A nanobody against a DUF3617 family protein from Kerstersia

The starting design is a 121-residue nanobody whose modelled interface with a Kerstersia DUF3617 family protein is largely hydrophobic. The target sequence may represent one domain of that protein.

Target: MKLSQFAVAASLAVLSSQGQAAQYPFADLQAFQGLENGLWHWTMTTQPRQPVIPDQDQRRCVDIARSLERAMQEIQKNAPQCAIQVQSDTAERAELSSQCPAMQIMPGIAVPAMQISYLVQRLGKNEIQVVATAPNFLTGSGNLSFRHQAQRLGACPQQ

Starting nanobody: QVQLVESGGGLVQAGGSLRLSCAASGFDGIIPYVRWYRQAPGKEREWVAAINTFDGSTYYADSVKGRFTISRDNAKNTVYLQMNSLKPEDTAVYYCNVLSLSGLGPLVSYWGQGTQVTVSA

A model of the two together, with the target as the first chain:
Amino acid sequence: MKLSQFAVAASLAVLSSQGQAAQYPFADLQAFQGLENGLWHWTMTTQPRQPVIPDQDQRRCVDIARSLERAMQEIQKNAPQCAIQVQSDTAERAELSSQCPAMQIMPGIAVPAMQISYLVQRLGKNEIQVVATAPNFLTGSGNLSFRHQAQRLGACPQQ
Amino acid sequence: QVQLVESGGGLVQAGGSLRLSCAASGFDGIIPYVRWYRQAPGKEREWVAAINTFDGSTYYADSVKGRFTISRDNAKNTVYLQMNSLKPEDTAVYYCNVLSLSGLGPLVSYWGQGTQVTVSA
């Protein structure tokens, strides 16, 4: 699956594309500065575990700036318009939220408007974790969290 | 990179059948909903059918109930629309729409390019 760096970058791009009082380019968060290009290992798990949402475990070469640009373009084109706020932004940790509008799935069925909370943690020079938490739309109660963890393994192999 | 590939459209006489396919690739995780829409010349795009891939529930617009069946191949992220007893008023461009769960919380909507279905009298 090719979306591991995209999933992380998509979070970044959605947050970064707001122009107004929103100052939320994920790329501009202190915790994202200084990440190096190379071979990255990305994982994603859910809490609580959801069998219908399989864990992800991928390795791929990442050009950080290019990946963010692609994700921003894709998000701008396809994502709902969410209002985004940064609650805190430090080199080690960032907290953000987004308020997203309802989405109609079909006549009579919609995903309600919701707030999504993001916790970004820089765990090392080339290691970052993003946890996105939203109401659990699968069960109708409680929260569902997506934990993304990424770390650089080294330089990309030469071709 | 996300791709949706629709196929199976064509010209068919009234009373005939067609099977449309929507193959999705490049999505991280899973696709909770796949929807079919159609747009006839000079008309607004209208919803036709949907499937919830988590529990398999299917939903249809009144105009196609009993004639169209949406189904999926769980292993391939491919969704089908079996269209039977086709009528000239079913003539339209048919669009696959995917609601993707990317791990960011909100569902993200993706559209295919469409496939033409023409039903002759």

All structures and outcomes here are computed predictions, not measurements. Residues are numbered sequentially along each chain, not by an antibody scheme.

The nanobody's Tyr33 and Arg35 in CDR1, Trp47 in the framework, and Ala50 and Tyr59 in CDR2 gather around the target strand carrying Ile105 and Met106. Its Ile30 and Phe54 meet a target loop at Val52. CDR3 forms backbone hydrogen bonds to the target's Tyr118 and His148, then runs past a target helix at Glu74 and Asn78. Each step alters the best design so far, the incumbent, and is judged against it.

1. Proline 32 to leucine, in CDR1: the predicted call is better. Pro32 has no consistent contact with the target, whereas leucine reaches the target's Phe137. The nanobody also settles differently. Its Leu104 picks up the target's Ile75 and its Leu107 picks up Val111 and Phe137, while its Leu101 leaves Ile53. The gain may come from the new hydrophobic contact, from freeing a backbone that proline constrained, or from the improved seating of CDR3. This variant becomes the incumbent.

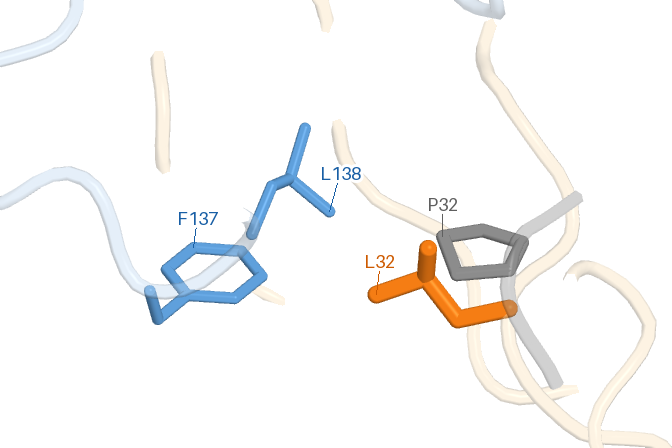
Proline 32 to leucine beside the target's Phe137 and Leu138, with the old side chain gray, the new one orange and target residues blue. These views use one predicted model apiece and draw its polar contacts as dashes; a bond that most other predictions lack is treated as absent in the text.

2. With serine 109 to asparagine applied in CDR3, predicted binding to the target is maintained. Both residues form a hydrogen bond with the target's Asn78 that runs from main chain to main chain. Exchanging one small polar side chain for another presumably matters little when the backbone does the work. The incumbent keeps Ser109.

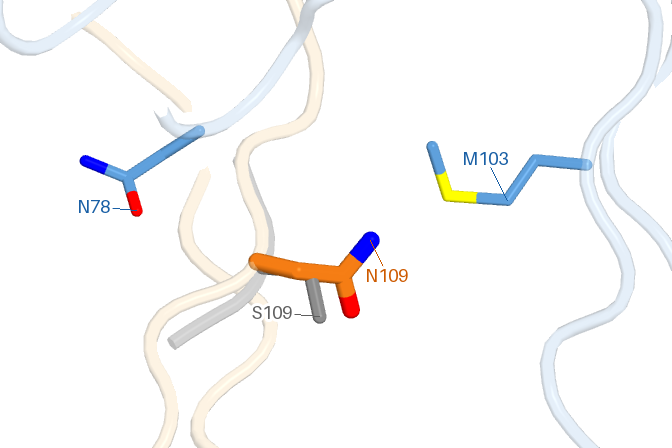
Serine 109 to asparagine, with the target's Asn78 and Met103.

3. What leucine 104 to phenylalanine produces, in the model, is tighter binding. At this CDR3 position leucine touches the target's Ile75 and Tyr118, with a backbone hydrogen bond to the latter. Phenylalanine preserves all of that and extends to the target's Leu68, Met72 and His148. I read this as a mostly hydrophobic pocket between helix and strands, which leucine underfills and a broad, flat ring occupies more completely. Phe104 is carried forward.

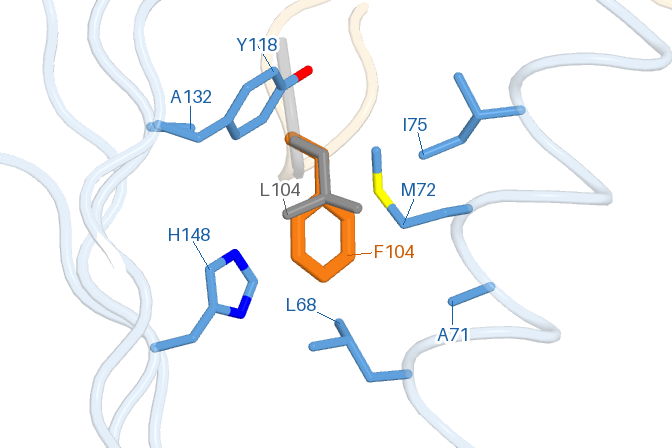
Leucine 104 to phenylalanine among the target's Leu68, Met72, Ile75, Tyr118 and His148.

4. The phenylalanine 104 to proline variant is likely to bind the target less avidly than the incumbent. Proline touches the target's Tyr118, Ala132 and Phe146, but gives up the helix contacts, His148 and the backbone hydrogen bond to Tyr118. The nanobody repositions: its Ser102 and Pro106 leave the target's Ile75, and Pro106 also exchanges Ile116 for Pro80. A short ring that restricts the backbone seems unable either to fill the pocket or to hold the loop in place. Phe104 stays.

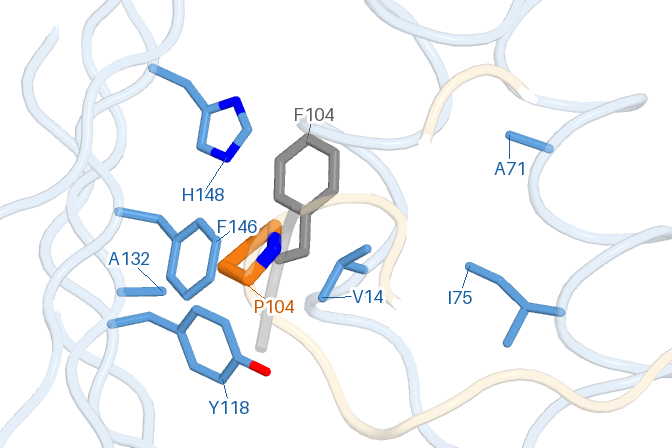
Phenylalanine 104 to proline, with the target's Ile75, Tyr118, Ala132, Phe146 and His148.

5. Our calculations indicate that tyrosine 110 to histidine, in CDR3, disfavors complex formation. Tyrosine rests against the target's Asn78. Histidine keeps that contact and adds a hydrogen bond to the target's Glu74, and the binding geometry moves. The contacts alone do not explain the loss, though a bond to a charged group can fail to repay the cost of displacing water. Tyr110 is retained.

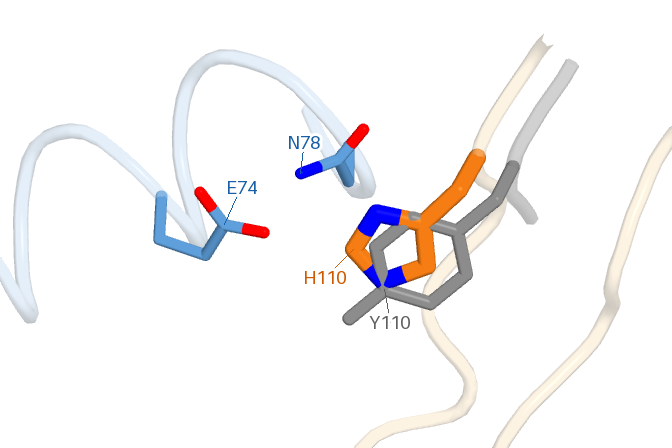
Tyrosine 110 to histidine next to the target's Glu74 and Asn78.

6. Tyrosine 59 to phenylalanine, in CDR2: the computed call is no difference. Either ring lies against the target's Met106 and Ile109. The change removes only the hydroxyl, which suggests that the ring provides what these nonpolar partners need. The incumbent continues with Tyr59.

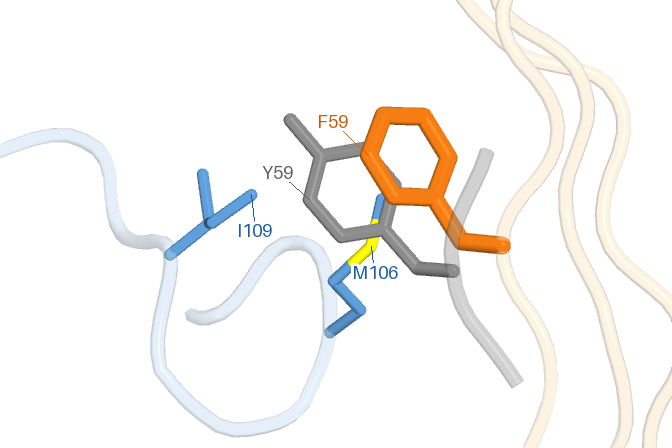
Tyrosine 59 to phenylalanine against the target's Met106 and Ile109.

7. With phenylalanine 104 to arginine applied, predicted binding is greatly reduced. Arginine lies along the target helix at Ala71 and Ile75 and forms a salt bridge with Glu74, abandoning Leu68, Met72, His148 and Tyr118, backbone hydrogen bond included. Nearby, the nanobody's Ser102 and Val108 lose the target's Ile75, and its Ser109 loses the bond to Asn78. The charge apparently finds its partner at the price of vacating the pocket and loosening CDR3. The change is dropped.

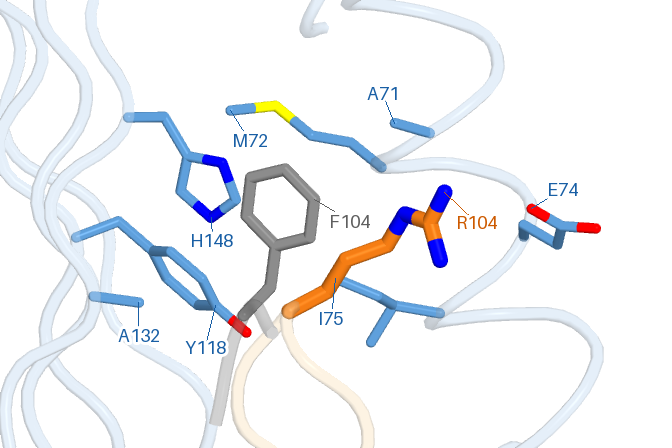
Phenylalanine 104 to arginine, with the target's Ala71, Met72, Glu74, Ile75, Tyr118 and His148.

8. What isoleucine 30 to leucine and phenylalanine 54 to leucine together produce is tighter predicted binding. In the incumbent's CDR1, Ile30 touches only the target's Val52, while Leu30 reaches Ile53 and Leu138 as well. In CDR2, position 54 contacts Val52 with either side chain. Moving the branch point of residue 30 outward may suit these aliphatic loop residues, but neither change is tested alone, so the credit belongs to the pair. Both enter the incumbent.

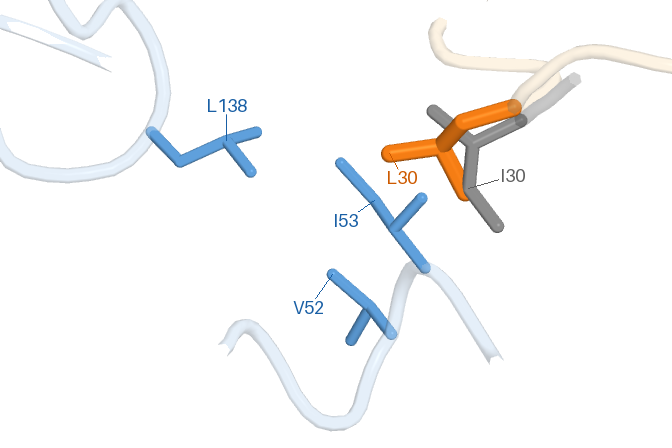
Isoleucine 30 to leucine near the target's Val52, Ile53 and Leu138.

9. The leucine 99 to tyrosine variant is expected to bind much less avidly than the incumbent. Leu99, in CDR3, sits against the target's Ile105. Tyrosine keeps that contact and adds the target's Met103, while the nanobody's Leu54 comes away from Val52. These modest differences hardly account for so large a loss. Possibly the rigid ring and its hydroxyl crowd a space that leucine already fits. Leu99 remains.

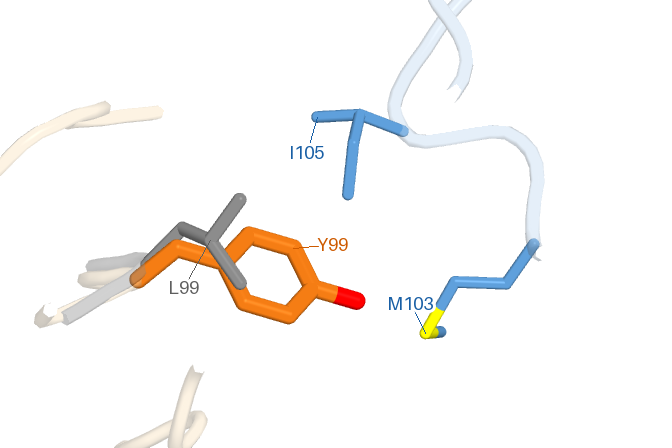
Leucine 99 to tyrosine beside the target's Met103 and Ile105.

10. The calculations indicate that phenylalanine 104 to methionine, combined with serine 109 to tyrosine, strongly disfavors complex formation. In the current incumbent, Phe104 touches the target's Met72, Ile75, Val130 and His148. Methionine keeps Ile75, His148 and the backbone bond to Tyr118, but trades Met72 and Val130 for contact with Phe26 and Tyr118. Tyr109 retains the main-chain bond to the target's Asn78 and adds Met103, and the nanobody's Leu54 again loses Val52. A flexible chain may fill the pocket less well than a ring, or the bulk at 109 may interfere, and this step cannot separate the two. Neither change is kept.

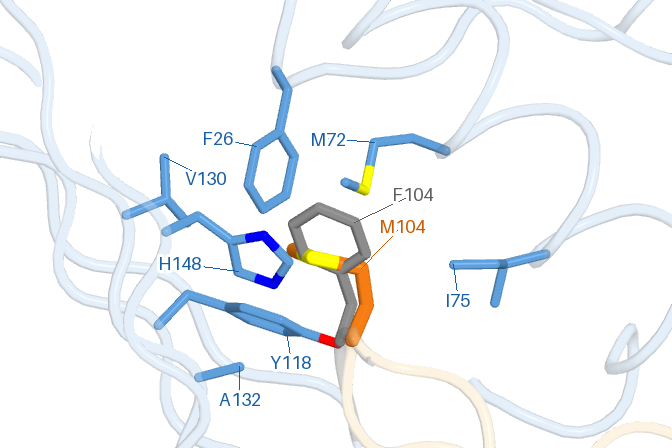
Phenylalanine 104 to methionine, with the target's Phe26, Met72, Ile75, Tyr118, Val130 and His148.

11. Tyrosine 33 to leucine, in CDR1: the predicted call is worse. Leucine touches the target's Ile105 and Met106, just as tyrosine does. However, the nanobody's Arg35 no longer lies against Ile105, and its Leu54 slips off Val52. The broad ring may both cover the target strand better and support neighboring side chains, a role that hydrophobicity alone would not fill. Tyr33 stays.

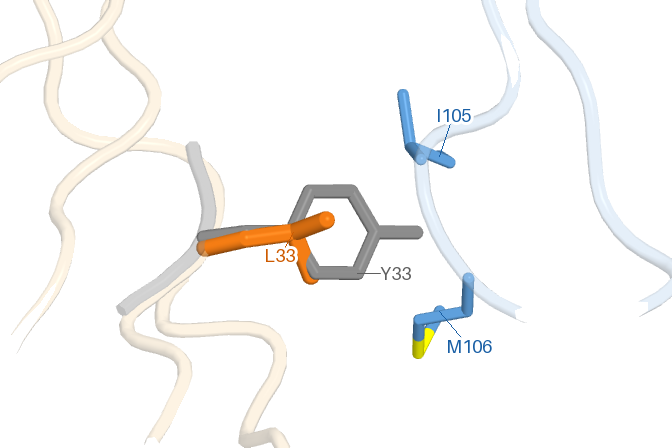
Tyrosine 33 to leucine against the target's Ile105 and Met106.

12. With proline 106 to isoleucine applied in CDR3, binding is presumably maintained, going by the model. Both side chains contact the target's Ile75 and Ile116. The site appears content with a modest nonpolar group, with no evident need for proline's rigidity. The incumbent keeps Pro106.

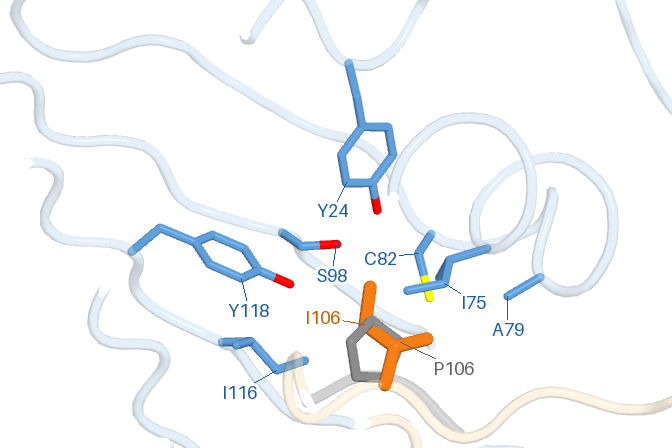
Proline 106 to isoleucine, with the target's Ile75, Ile116 and Tyr118.

13. What leucine 54 to tyrosine and tyrosine 59 to aspartate jointly produce is much weaker predicted binding. Position 54 still touches the target's Val52. Asp59 keeps the target's Met106 but loses Ile109, placing a short, charged group where a ring covered nonpolar surface. That makes aspartate the natural suspect, particularly as phenylalanine is tolerated there, but Tyr54 may share the blame. Both changes are set aside.

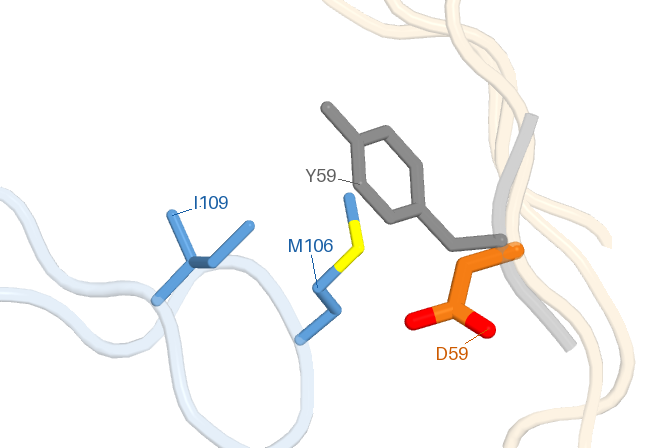
Tyrosine 59 to aspartate beside the target's Met106 and Ile109.

14. The aspartate 28 to glycine variant is likely to bind about as well as the incumbent. Asp28, in CDR1, only grazes the target's Gln56, and glycine makes no lasting contact. This position seems to lie at the rim of the interface, where removing a side chain and its charge costs little. Asp28 is left in place.

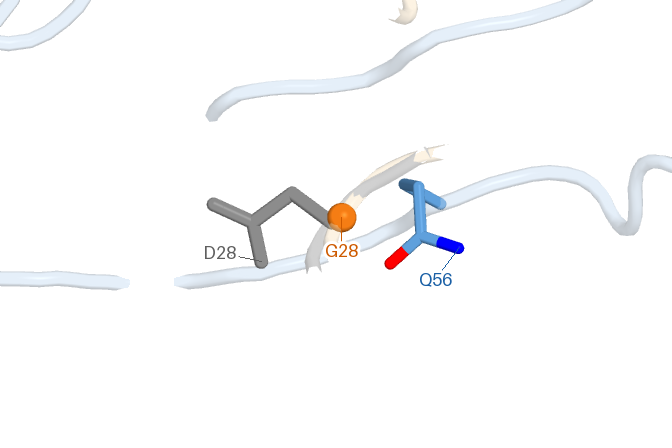
Aspartate 28 to glycine near the target's Gln56.

15. Our calculations indicate that arginine 35 to isoleucine disfavors complex formation. Arginine lies against the target's Ile105 and hydrogen bonds to its backbone. Isoleucine is shorter, has no side-chain donor and scarcely reaches that residue. The loss could reflect the missing bond, the reduced contact or both. Arg35 is retained.

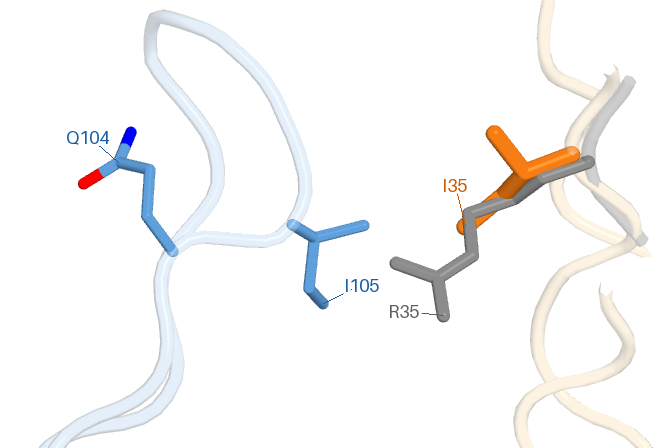
Arginine 35 to isoleucine, with the target's Gln104 and Ile105.

16. Arginine 35 to methionine: the computed call is worse. Methionine is long enough to keep contact with the target's Ile105 but cannot replace the hydrogen bond. The nanobody's Tyr37 bonds to that backbone instead, its Leu101 gains the target's Leu138, and its Leu107 loses Met103. Since both nonpolar replacements fall short, arginine's polar tip probably matters in addition to its reach. The incumbent is unchanged.

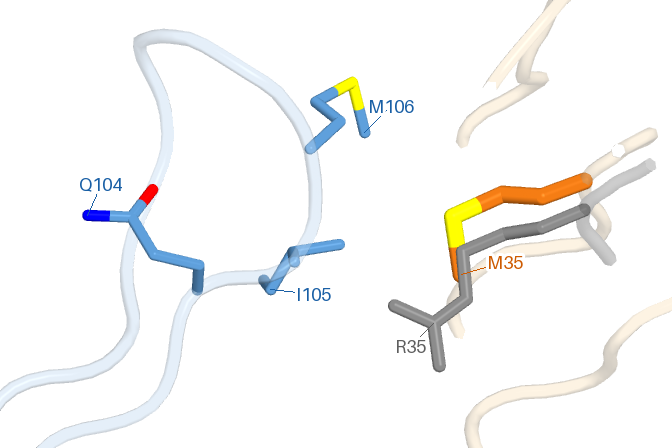
Arginine 35 to methionine beside the target's Gln104, Ile105 and Met106.

17. With leucine 30 to serine and glycine 103 to threonine applied, predicted binding is maintained. Ser30 keeps the target's Ile53 but loses Val52 and Leu138. In CDR3, Thr103 preserves the backbone hydrogen bond to the target's His148 and adds contacts with Met44 and Phe146, while the nanobody's Leu101 gains Leu138. A loss in one loop may offset a gain in the other, or neither change may matter much. The incumbent stands.

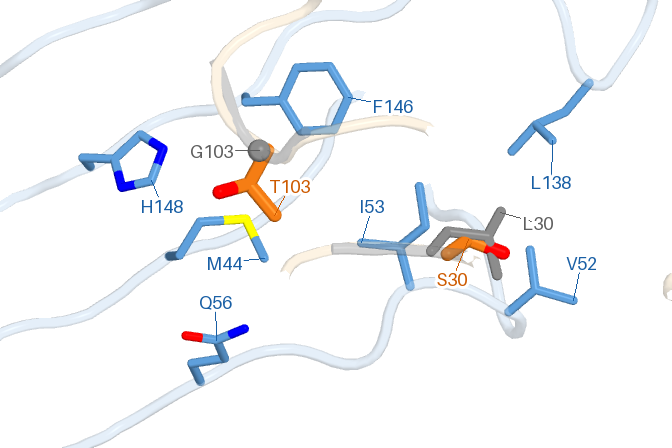
Glycine 103 to threonine and leucine 30 to serine, with the target's Met44, Val52, Ile53, Leu138, Phe146 and His148.

The best design overall is the one from step 8, carrying Leu30, Leu32, Leu54 and Phe104. It is predicted to bind far better than the starting nanobody, and its interface is modelled with confidence.

Final nanobody: QVQLVESGGGLVQAGGSLRLSCAASGFDGLILYVRWYRQAPGKEREWVAAINTLDGSTYYADSVKGRFTISRDNAKNTVYLQMNSLKPEDTAVYYCNVLSLSGFGPLVSYWGQGTQVTVSA

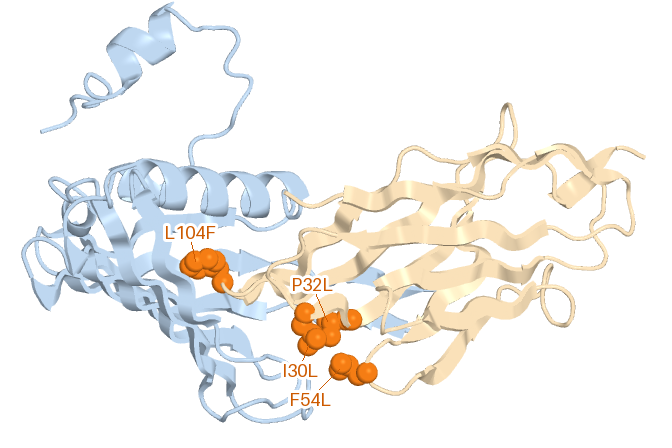
The whole final complex, with the target pale blue, the nanobody pale orange and the side chains that differ from the start as orange spheres.

For this target, the predictions favor well-fitted hydrophobic side chains held in place by hydrogen bonds to or from the backbone. The clearest preference is for phenylalanine at nanobody position 104, among the target's Met72, Ile75, Val130 and His148. It sits in a CDR3 that bonds to the target's His148, Tyr118 and Asn78 and presents the nonpolar Leu101, Pro106, Leu107 and Val108. Around the target's Ile105 and Met106, the predictions favor aromatic rings at nanobody positions 33 and 59, leucine at 99, and arginine at 35 to reach the target backbone.

Leucines at nanobody positions 30 and 54 are favored as a pair against the target's Val52 loop. Leucine is also preferred to proline at 32, perhaps indirectly, since its contact with the target's Phe137 does not persist in the final model. There is some latitude at nanobody positions 28, 106 and 109, where glycine, isoleucine and asparagine respectively are neutral.

The predictions argue against proline or arginine at nanobody position 104, tyrosine at 99, histidine in place of Tyr110, leucine at 33 and a nonpolar replacement at 35. Methionine at 104 and aspartate at 59 are suspect, though each appears only alongside another change. Both variants that gain a polar bond to the target's Glu74 fare worse, so an added contact is a poor reason to give up a side chain that already fits.